# Redesigning a minibinder against a Frondihabitans protein tyrosine phosphatase

Target sequence: MQAPFQLLFVCTGNICRSPYAELLLRERLGSPPFVAVASLGTSAAEGAPIPEPMVALATARGLTPGHHRGTQATAGALLGADLIIALDRHNRGRVVSMAPRTNRYTVTLREFGRLAQAVTDDDVRDLDVRSGNDQAERLRGVTRTVLALRGSVPPPPTPEFDDVVDPFGLSDAVYRQAVAEIEPAVETLASLLRRAVAAP

Starting binder, 77 residues: SLEQVVFELDYYAGSSGNPKIEEVVEKLKESIGNEEKGIEILEEFIKLVEEYLKDDPDDPSYKRALEVAQEYINKVK

The two are predicted to dock like this:
């Protein structure tokens, strides 16, 4: 059995932003055996559950938060991933500082969403030649395609446009803002992963 | 402008996880408004990125950052 495509969402505490993104992506993909989705924190609230304001937002969207516990990122866990999606630029920097070899496959969520929109149908068809019917390898291939676009897709108006706000300890309005920033990028991510494994 | 260049370099290299590169990007931000100081720091940035690219020559972010910095220096000299 080939190793599944390993995707990690990373935020600071691993109780708000990255668990929400994980839940949403899992719901959009189902549980295909060739994908493993998880989330970690750069300075995790170890063992803590998702706070109630985020539970409420997830529940309202039909997601089931389950028994998530904040979990600290380690260099070993990061090095094992195929794609690391940080919720903001600060998190990206912390991931690469902890595990420098992850530099080429660590990206912010909102940047991934923006870059993924530049992936063409020809790019997806090229996966047929490079990876054939190996679904996990197709996901690795499309990920490399997205991240290679970083040098050619125009940057946002400021670098901070790629940050998802950290809502922990703040008002319900900030929690709603974080969800509003996460959802479109995760929808784009899920759509791209489905395109990559679908036959033309 | 120097400010536009600094924004692009911050985008490509500011969250690099490399303390030397991150430090130089912060120095670039502080140099906005002082063209001569900014050019000196851009030359420092170019040397650091060129050294990094020896180990990872196909990094799309650092390749683009190098192009942006070099183009600006060539334009103003």
């Amino acid at each position: 059995m080939q190793a599944p495509f390993q995707l990690l969402f990373v935020c600071t505490g691993n109780i708000c932003r990255s668990p929400y993104a994980e839940l949403l992506l899992r719901e959009r993909l189902g549980s295909p055996p060739f994908v493993a989705v998880a989330s970690l924190g750069t300075s995790a609230a170890e063992g803590a559950p998702i706070p109630e304001p985020m539970v409420a937002l997830a529940t309202a969207r039909g997601l089931t938060p389950g028994h998530h516990r904040g979990t600290q990122a380690t260099a070993g866990a990061l090095l094992g991933a195929d794609l690391i999606i940080a919720l903001d630029r600060h998190n990206r920097g912390r991931v690469v500082s902890m595990a420098p070899r992850t530099n080429r496959y660590t990206v912010t969520l909102r940047e991934f969403g923006r870059l993924a929109q530049a992936v063409t149908d020809d790019d997806v068809r090229d996966l047929d030649v490079r990876s054939g019917n190996d679904q996990a390898e197709r996901l690795r291939g499309v990920t490399r395609t997205v991240l290679a676009l970083r040098g050619s897709v125009p940057p946002p108006p400021t670098p901070e446009f790629d940050d998802v706000v950290d809502p922990f300890g703040l008002s319900d309005a900030v929690y709603r803002q974080a969800v509003a920033e996460i959802e479109p990028a995760v929808e784009t991510l899920a759509s791209l992963l489905r395109r990559a494994v679908a036959a033309p | 402008s120097l400010e536009q260049v600094v924004f692009e370099l911050d985008y490509y290299a500011g969250s690099s996880g490399n303390p030397k590169i991150e430090e130089v990007v912060e120095k670039l931000k502080e140099s906005i408004g002082n063209e001569e100081k900014g050019i000196e720091i851009l030359e420092e940035f170019i040397k650091l990125v060129e050294e990094y690219l020896k180990d990872d020559p196909d990094d799309p972010s650092y390749k683009r950052a190098l192009e942006v910095a070099q183009e600006y220096i060539n334009k103003v000299k």

The target was a protein tyrosine phosphatase from an unclassified Frondihabitans, possibly just one domain of it. Every structure and outcome here was computed, with a model's score for the interface standing in for a binding experiment.

The site combined an arginine-rich surface (R89, R92, R104, R114, R150) with a proline-rich stretch from P155 to P159. The binder's first helix lay against that stretch and reached toward the target's R89, E111 and R114, while the start of its fourth helix and the preceding loop met N103, R104, R150 and G151. Each candidate was compared with the working design, the best one up to that point.

## Candidate 1

With F7->M and D59->I, predicted affinity decreased sharply. The binder's F7, in the first helix, had rested on the target's proline-rich stretch, and D59, in the loop before the fourth helix, had hydrogen-bonded to the target's N103. An isoleucine side chain cannot make that bond, but the model found no reliable placement for this candidate, and neither swap could be singled out.

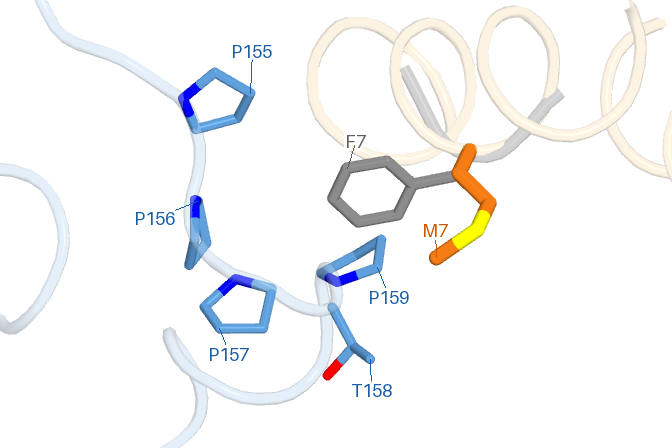
F7->M beside the target's P155 to P159, with the old side chain in gray, the new one in orange and target residues in blue. These views use one predicted model apiece and draw its polar contacts as dashes; a bond that most other predictions lack is treated as absent in the text.

## Candidate 2

The pair D58->E and S61->N was far inferior by the score. Binder loop residue 58 only grazed the target's R104 in either form. In the fourth helix, N61 kept serine's hydrogen bond to the target's R150 and also packed against it, while the binder's Y12 traded its backbone bond to R150 for a bond to that residue's main chain. These modest shifts did not explain so large a loss.

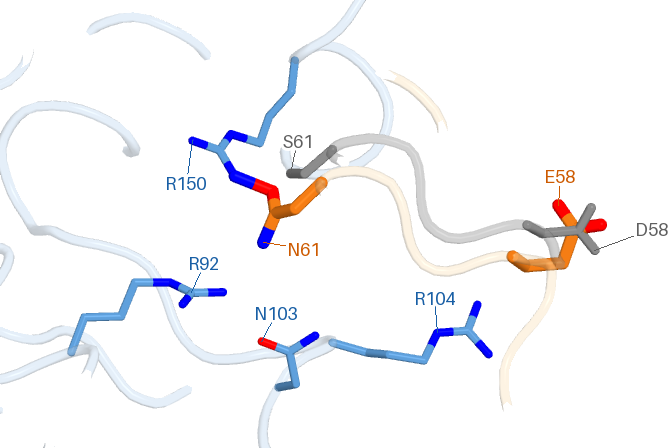
S61->N and D58->E with the target's R92, N103, R104 and R150.

## Candidate 3

Combining F7->Y with S15->D left predicted affinity about unchanged. Y7 still touched the target's P155 and P159, and exchanged its other packing for a hydrogen bond to the P156 backbone. In the loop after the first helix, D15 kept serine's backbone bond to the target's R92 but leaned on G93 instead of R89. The binder's Y11 and Y12 gained contact with the target's R150, while D10 lost its hold on R89 and P159. Gains and losses may have cancelled, and the starting design stayed in place.

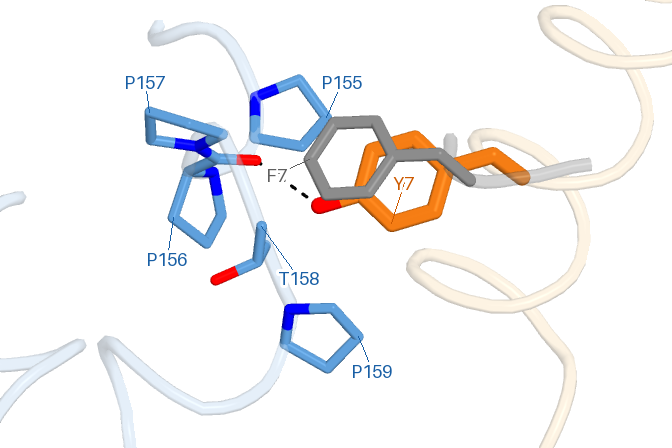
F7->Y alongside the target's P155 to P159.

## Candidate 4

Y11->E together with P60->L made the binder much less likely to bind, by the model. Y11, in the first helix, had hydrogen-bonded to the target's E111 and R114 and packed on E111, P155 and P156. P60, opening the fourth helix, had leaned on the target's R104. No dependable complex emerged. Losing the ring and bringing a negative charge near E111 was a plausible cause, though the proline swap could have contributed.

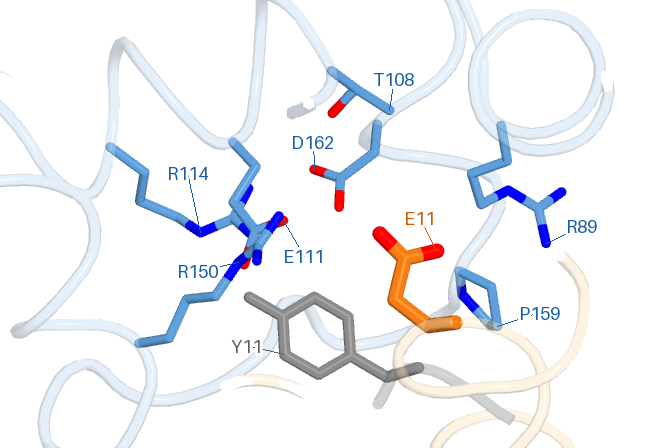
Y11->E among target residues including E111, R114 and R150.

## Candidate 5

Predicted affinity fell steeply with F7->W and D59->G. The larger ring at binder position 7 gave up phenylalanine's packing and merely brushed the target's P159. G59 made no lasting contact, and the binder's Y52, in the third helix, also let go of the target's N103. Both ends of the interface had lost something.

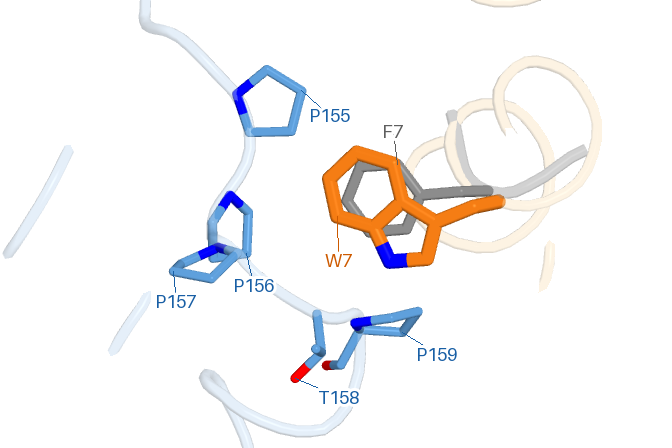
F7->W next to the target's P155 to P159.

## Candidate 6

The single swap F7->Q was superior by the score, and this candidate became the working design. Glutamine only skimmed the target's P157, T158 and P159, where phenylalanine had packed closely. However, the binder's Y11 now reached the target's P159, and S15 packed on R92. A slimmer, flexible side chain perhaps let the first helix settle better, even though its own contacts were lighter.

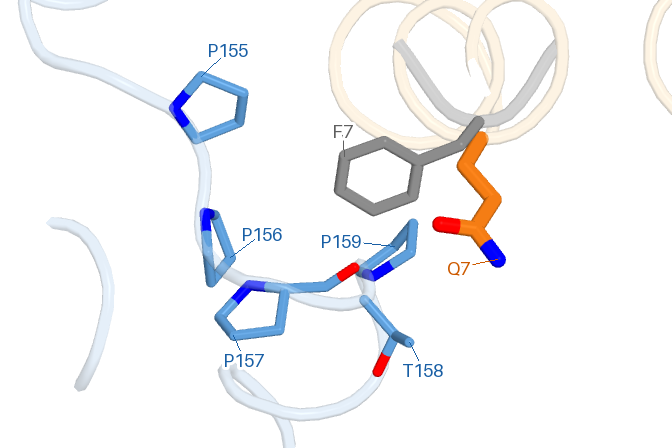
F7->Q with the target's proline-rich stretch, P155 to P159.

## Candidate 7

Predicted affinity increased with S61->A and I73->V, both in the fourth helix, and both were carried forward. A61 lost serine's hydrogen bond to the target's R150 but still packed against it, so that bond was evidently dispensable. Alanine favors helices and needs no polar partner, which may have helped. Binder residue 73 had no steady target contact before or after, and the credit could not be divided.

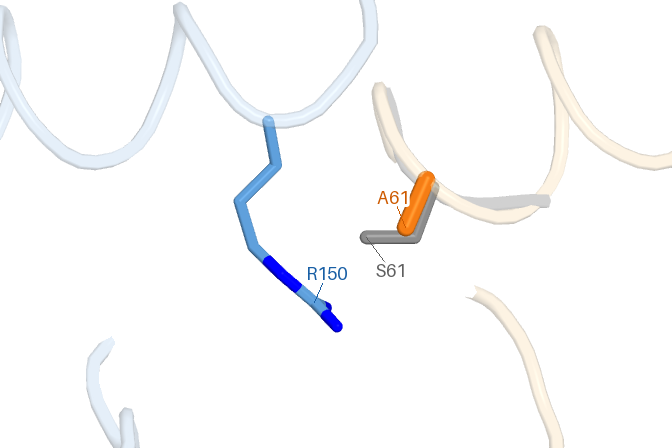
S61->A beside the target's R150.

## Candidate 8

A candidate carrying Y11->S and Y12->L was far less likely to bind, by the model, and could not be placed with confidence. These neighbors in the first helix had both packed on the target's P155, with Y11 also bonding to E111 and R114. Serine is much too short to reproduce that reach, and leucine lacks the flat aromatic face that stacks well on proline.

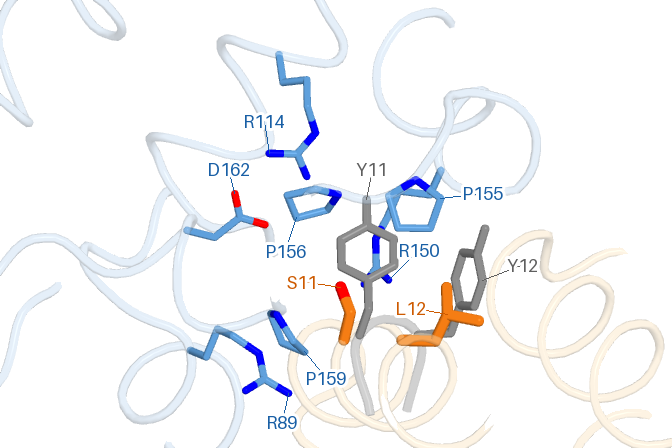
Y11->S and Y12->L, overlaid on the earlier design's pose, with target residues including R114, R150 and P155.

## Candidate 9

Y12->R with R64->F proved inferior by the score. The binder's R12 replaced packing on the target's P155 with hydrogen bonds to the backbones of R150 and V153. In the fourth helix, F64 lay on the target's G151 as arginine had. Meanwhile the binder's Y11 lost its bond to the target's R114, and D10 drew away from P159 and E160. The new bonds may have come at the price of shifting the first helix.

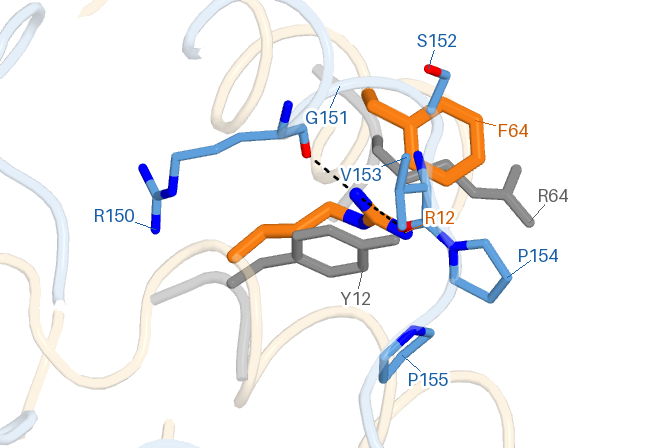
Y12->R and R64->F along the target's R150 to P155.

## Candidate 10

Swapping Y12->L and S16->L brought a large decrease in predicted affinity. The binder's Y12 had rested on the target's P155, while loop residue S16 had only grazed R92, V96 and N103. With no trustworthy pose, the cause stayed open: the missing ring, the added bulk in the loop, or both.

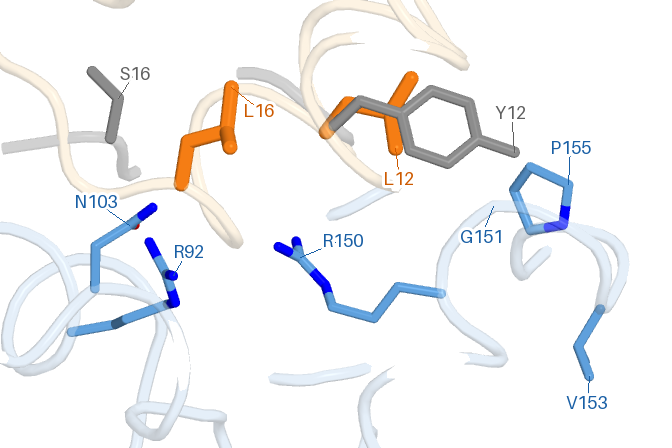
Y12->L and S16->L, overlaid on the earlier design's pose, with target residues including R92, N103 and P155.

## Candidate 11

By the model, D59->N plus R64->H left the binder much less likely to bind. The binder's D59 had bonded to the target's N103 and packed on R104, and R64 had covered G151. Asparagine preserves aspartate's shape but removes a charge suited to a neighboring arginine, and histidine has less reach than arginine. Either could have mattered, since the model did not settle on a complex.

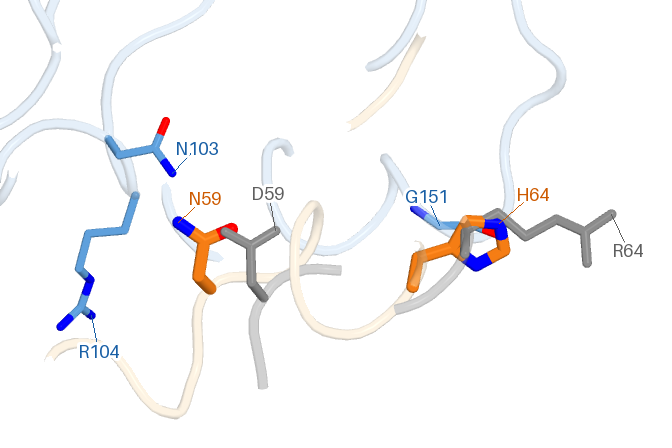
D59->N and R64->H with the target's N103, R104 and G151.

## Candidate 12

Y11->M and G17->A gave a candidate that was greatly inferior by the score. Methionine is hydrophobic but has no hydroxyl to offer the target's E111 and R114. The binder's G17, only lightly touching the target's G93, V96 and S97, may have supplied flexibility its loop needed. No convincing pose was available to separate these explanations.

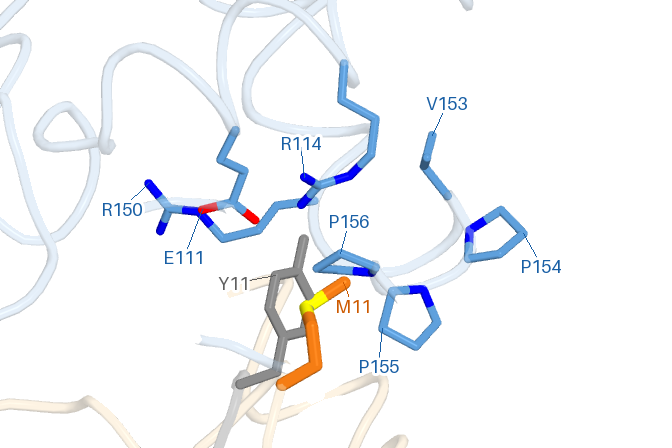
Y11->M with the target's E111, R114, R150 and V153 to P156.

## Candidate 13

With A13->L and Y52->V, the binder was more likely to bind, by the model, and both swaps entered the working design. Position 13, in the first helix, made no steady target contact either way, and V52 gave up tyrosine's hydrogen bond to the target's N103. The gains came elsewhere: the binder's Q7 bonded to the target's P157 backbone and packed on P159, and the Y12 backbone again bonded to R150. Altered packing within the binder may have repositioned its first helix, though neither swap was tried alone.

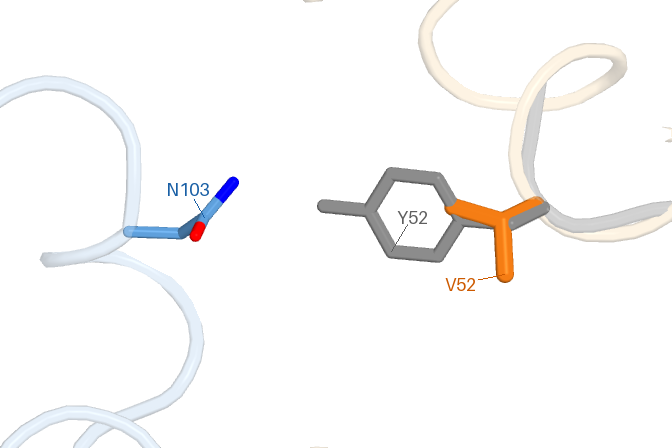
Y52->V near the target's N103.

## Candidate 14

The loop swaps S15->V and D56->T lowered predicted affinity substantially. V15 packed on the target's R89 and H90 but lost serine's packing and backbone bond to R92. T56, being uncharged, forfeited the salt bridge to the target's R104, and the binder's D59 stopped packing there too. The binder's Q7 and Y12 also lost contacts, suggesting that the disturbance had spread across the interface.

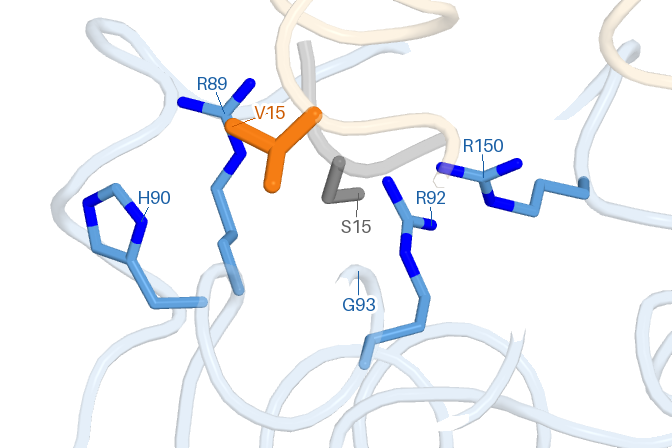
S15->V among the target's R89, H90, R92, G93 and R150.

## Candidate 15

By the score, Y12->E with S16->E was far inferior, and the model offered no secure placement. The binder's Y12 had bonded to the target's R150 through its backbone, and S16 had sat loosely near R92. Glutamates might seem natural partners for those arginines, but charge pairing needs suitable geometry, and charged groups are costly to bury.

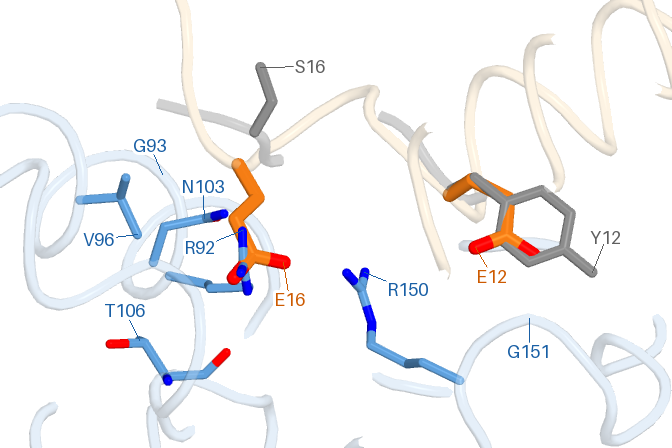
Y12->E and S16->E, overlaid on the earlier design's pose, with target residues including R92, N103 and R150.

## Candidate 16

Predicted affinity decreased with D10->W and D59->N. In the first helix, W10 kept the backbone bond to the target's R89 and the packing on P159, and it replaced a like-charge approach to E160 with packing. However, it sacrificed the salt bridge to R89. N59 only brushed the target's N103 and R104, and the binder's E8 and S15 lost packing on P155 and R92, respectively. The two aspartates together seemed worth more than the added hydrophobic surface.

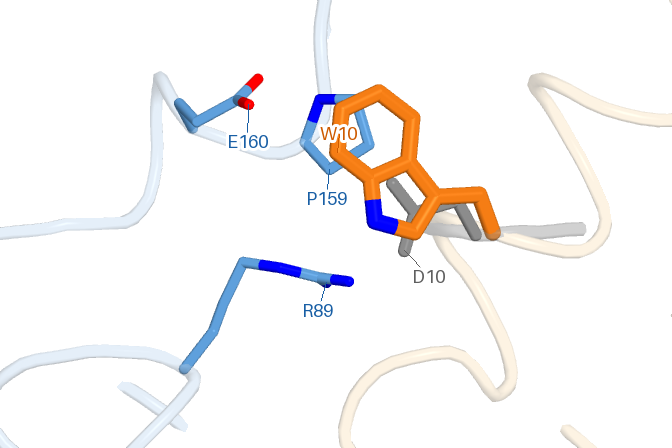
D10->W with the target's R89, P159 and E160.

## Candidate 17

Y12->E paired with E22->R was much less likely to bind, by the model, and yielded no reliable complex. The binder's E22, in the second helix, had scarcely touched the target's G93, though reversing its charge near an arginine-rich surface could have been unfavorable. Y12's bond to the target's R150 had needed only its backbone, so the tyrosine ring may have mattered by holding the helix in position.

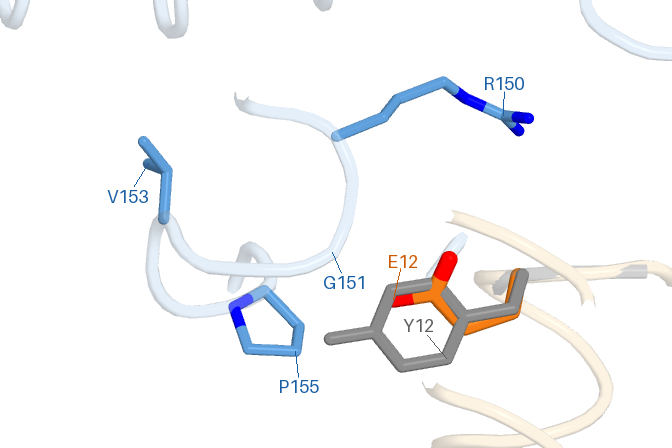
Y12->E, overlaid on the earlier design's pose, with the target's R150, G151, V153 and P155.

## The final design and what the target wants

The best design overall was candidate 13, carrying F7->Q, A13->L, Y52->V, S61->A and I73->V. It was far superior to the start by the score, and its interface was predicted with confidence.

Final sequence: SLEQVVQELDYYLGSSGNPKIEEVVEKLKESIGNEEKGIEILEEFIKLVEEVLKDDPDDPAYKRALEVAQEYVNKVK

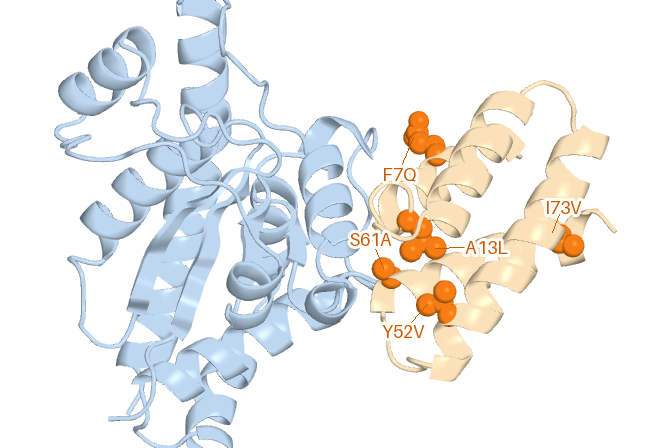
The whole final complex, with the target in pale blue, the binder in pale orange and side chains that differ from the start as orange spheres.

The predictions favored an interface built around the binder's Y11, whose hydroxyl suited the target's E111 and R114 and whose ring met P155, P156 and P159. They also favored tyrosine at binder position 12, beside the target's R150. Every candidate that replaced either tyrosine fared worse, although each carried a second swap. At position 7, glutamine was preferred to phenylalanine, the only preference established by a lone swap.

Around that center, the model favored aspartates at binder positions 10, 56 and 59, the first pairing with the target's R89 and the others meeting R104 and N103. Small residues served at binder position 15, against the target's R89 and R92, and at 61, against R150, while R64 covered G151. The side-chain hydrogen bonds from binder positions 52 and 61 were expendable.

The predictions argued against removing those tyrosines or aspartates, against a bulkier ring such as tryptophan at position 7, and against adding acidic residues simply because arginines were nearby.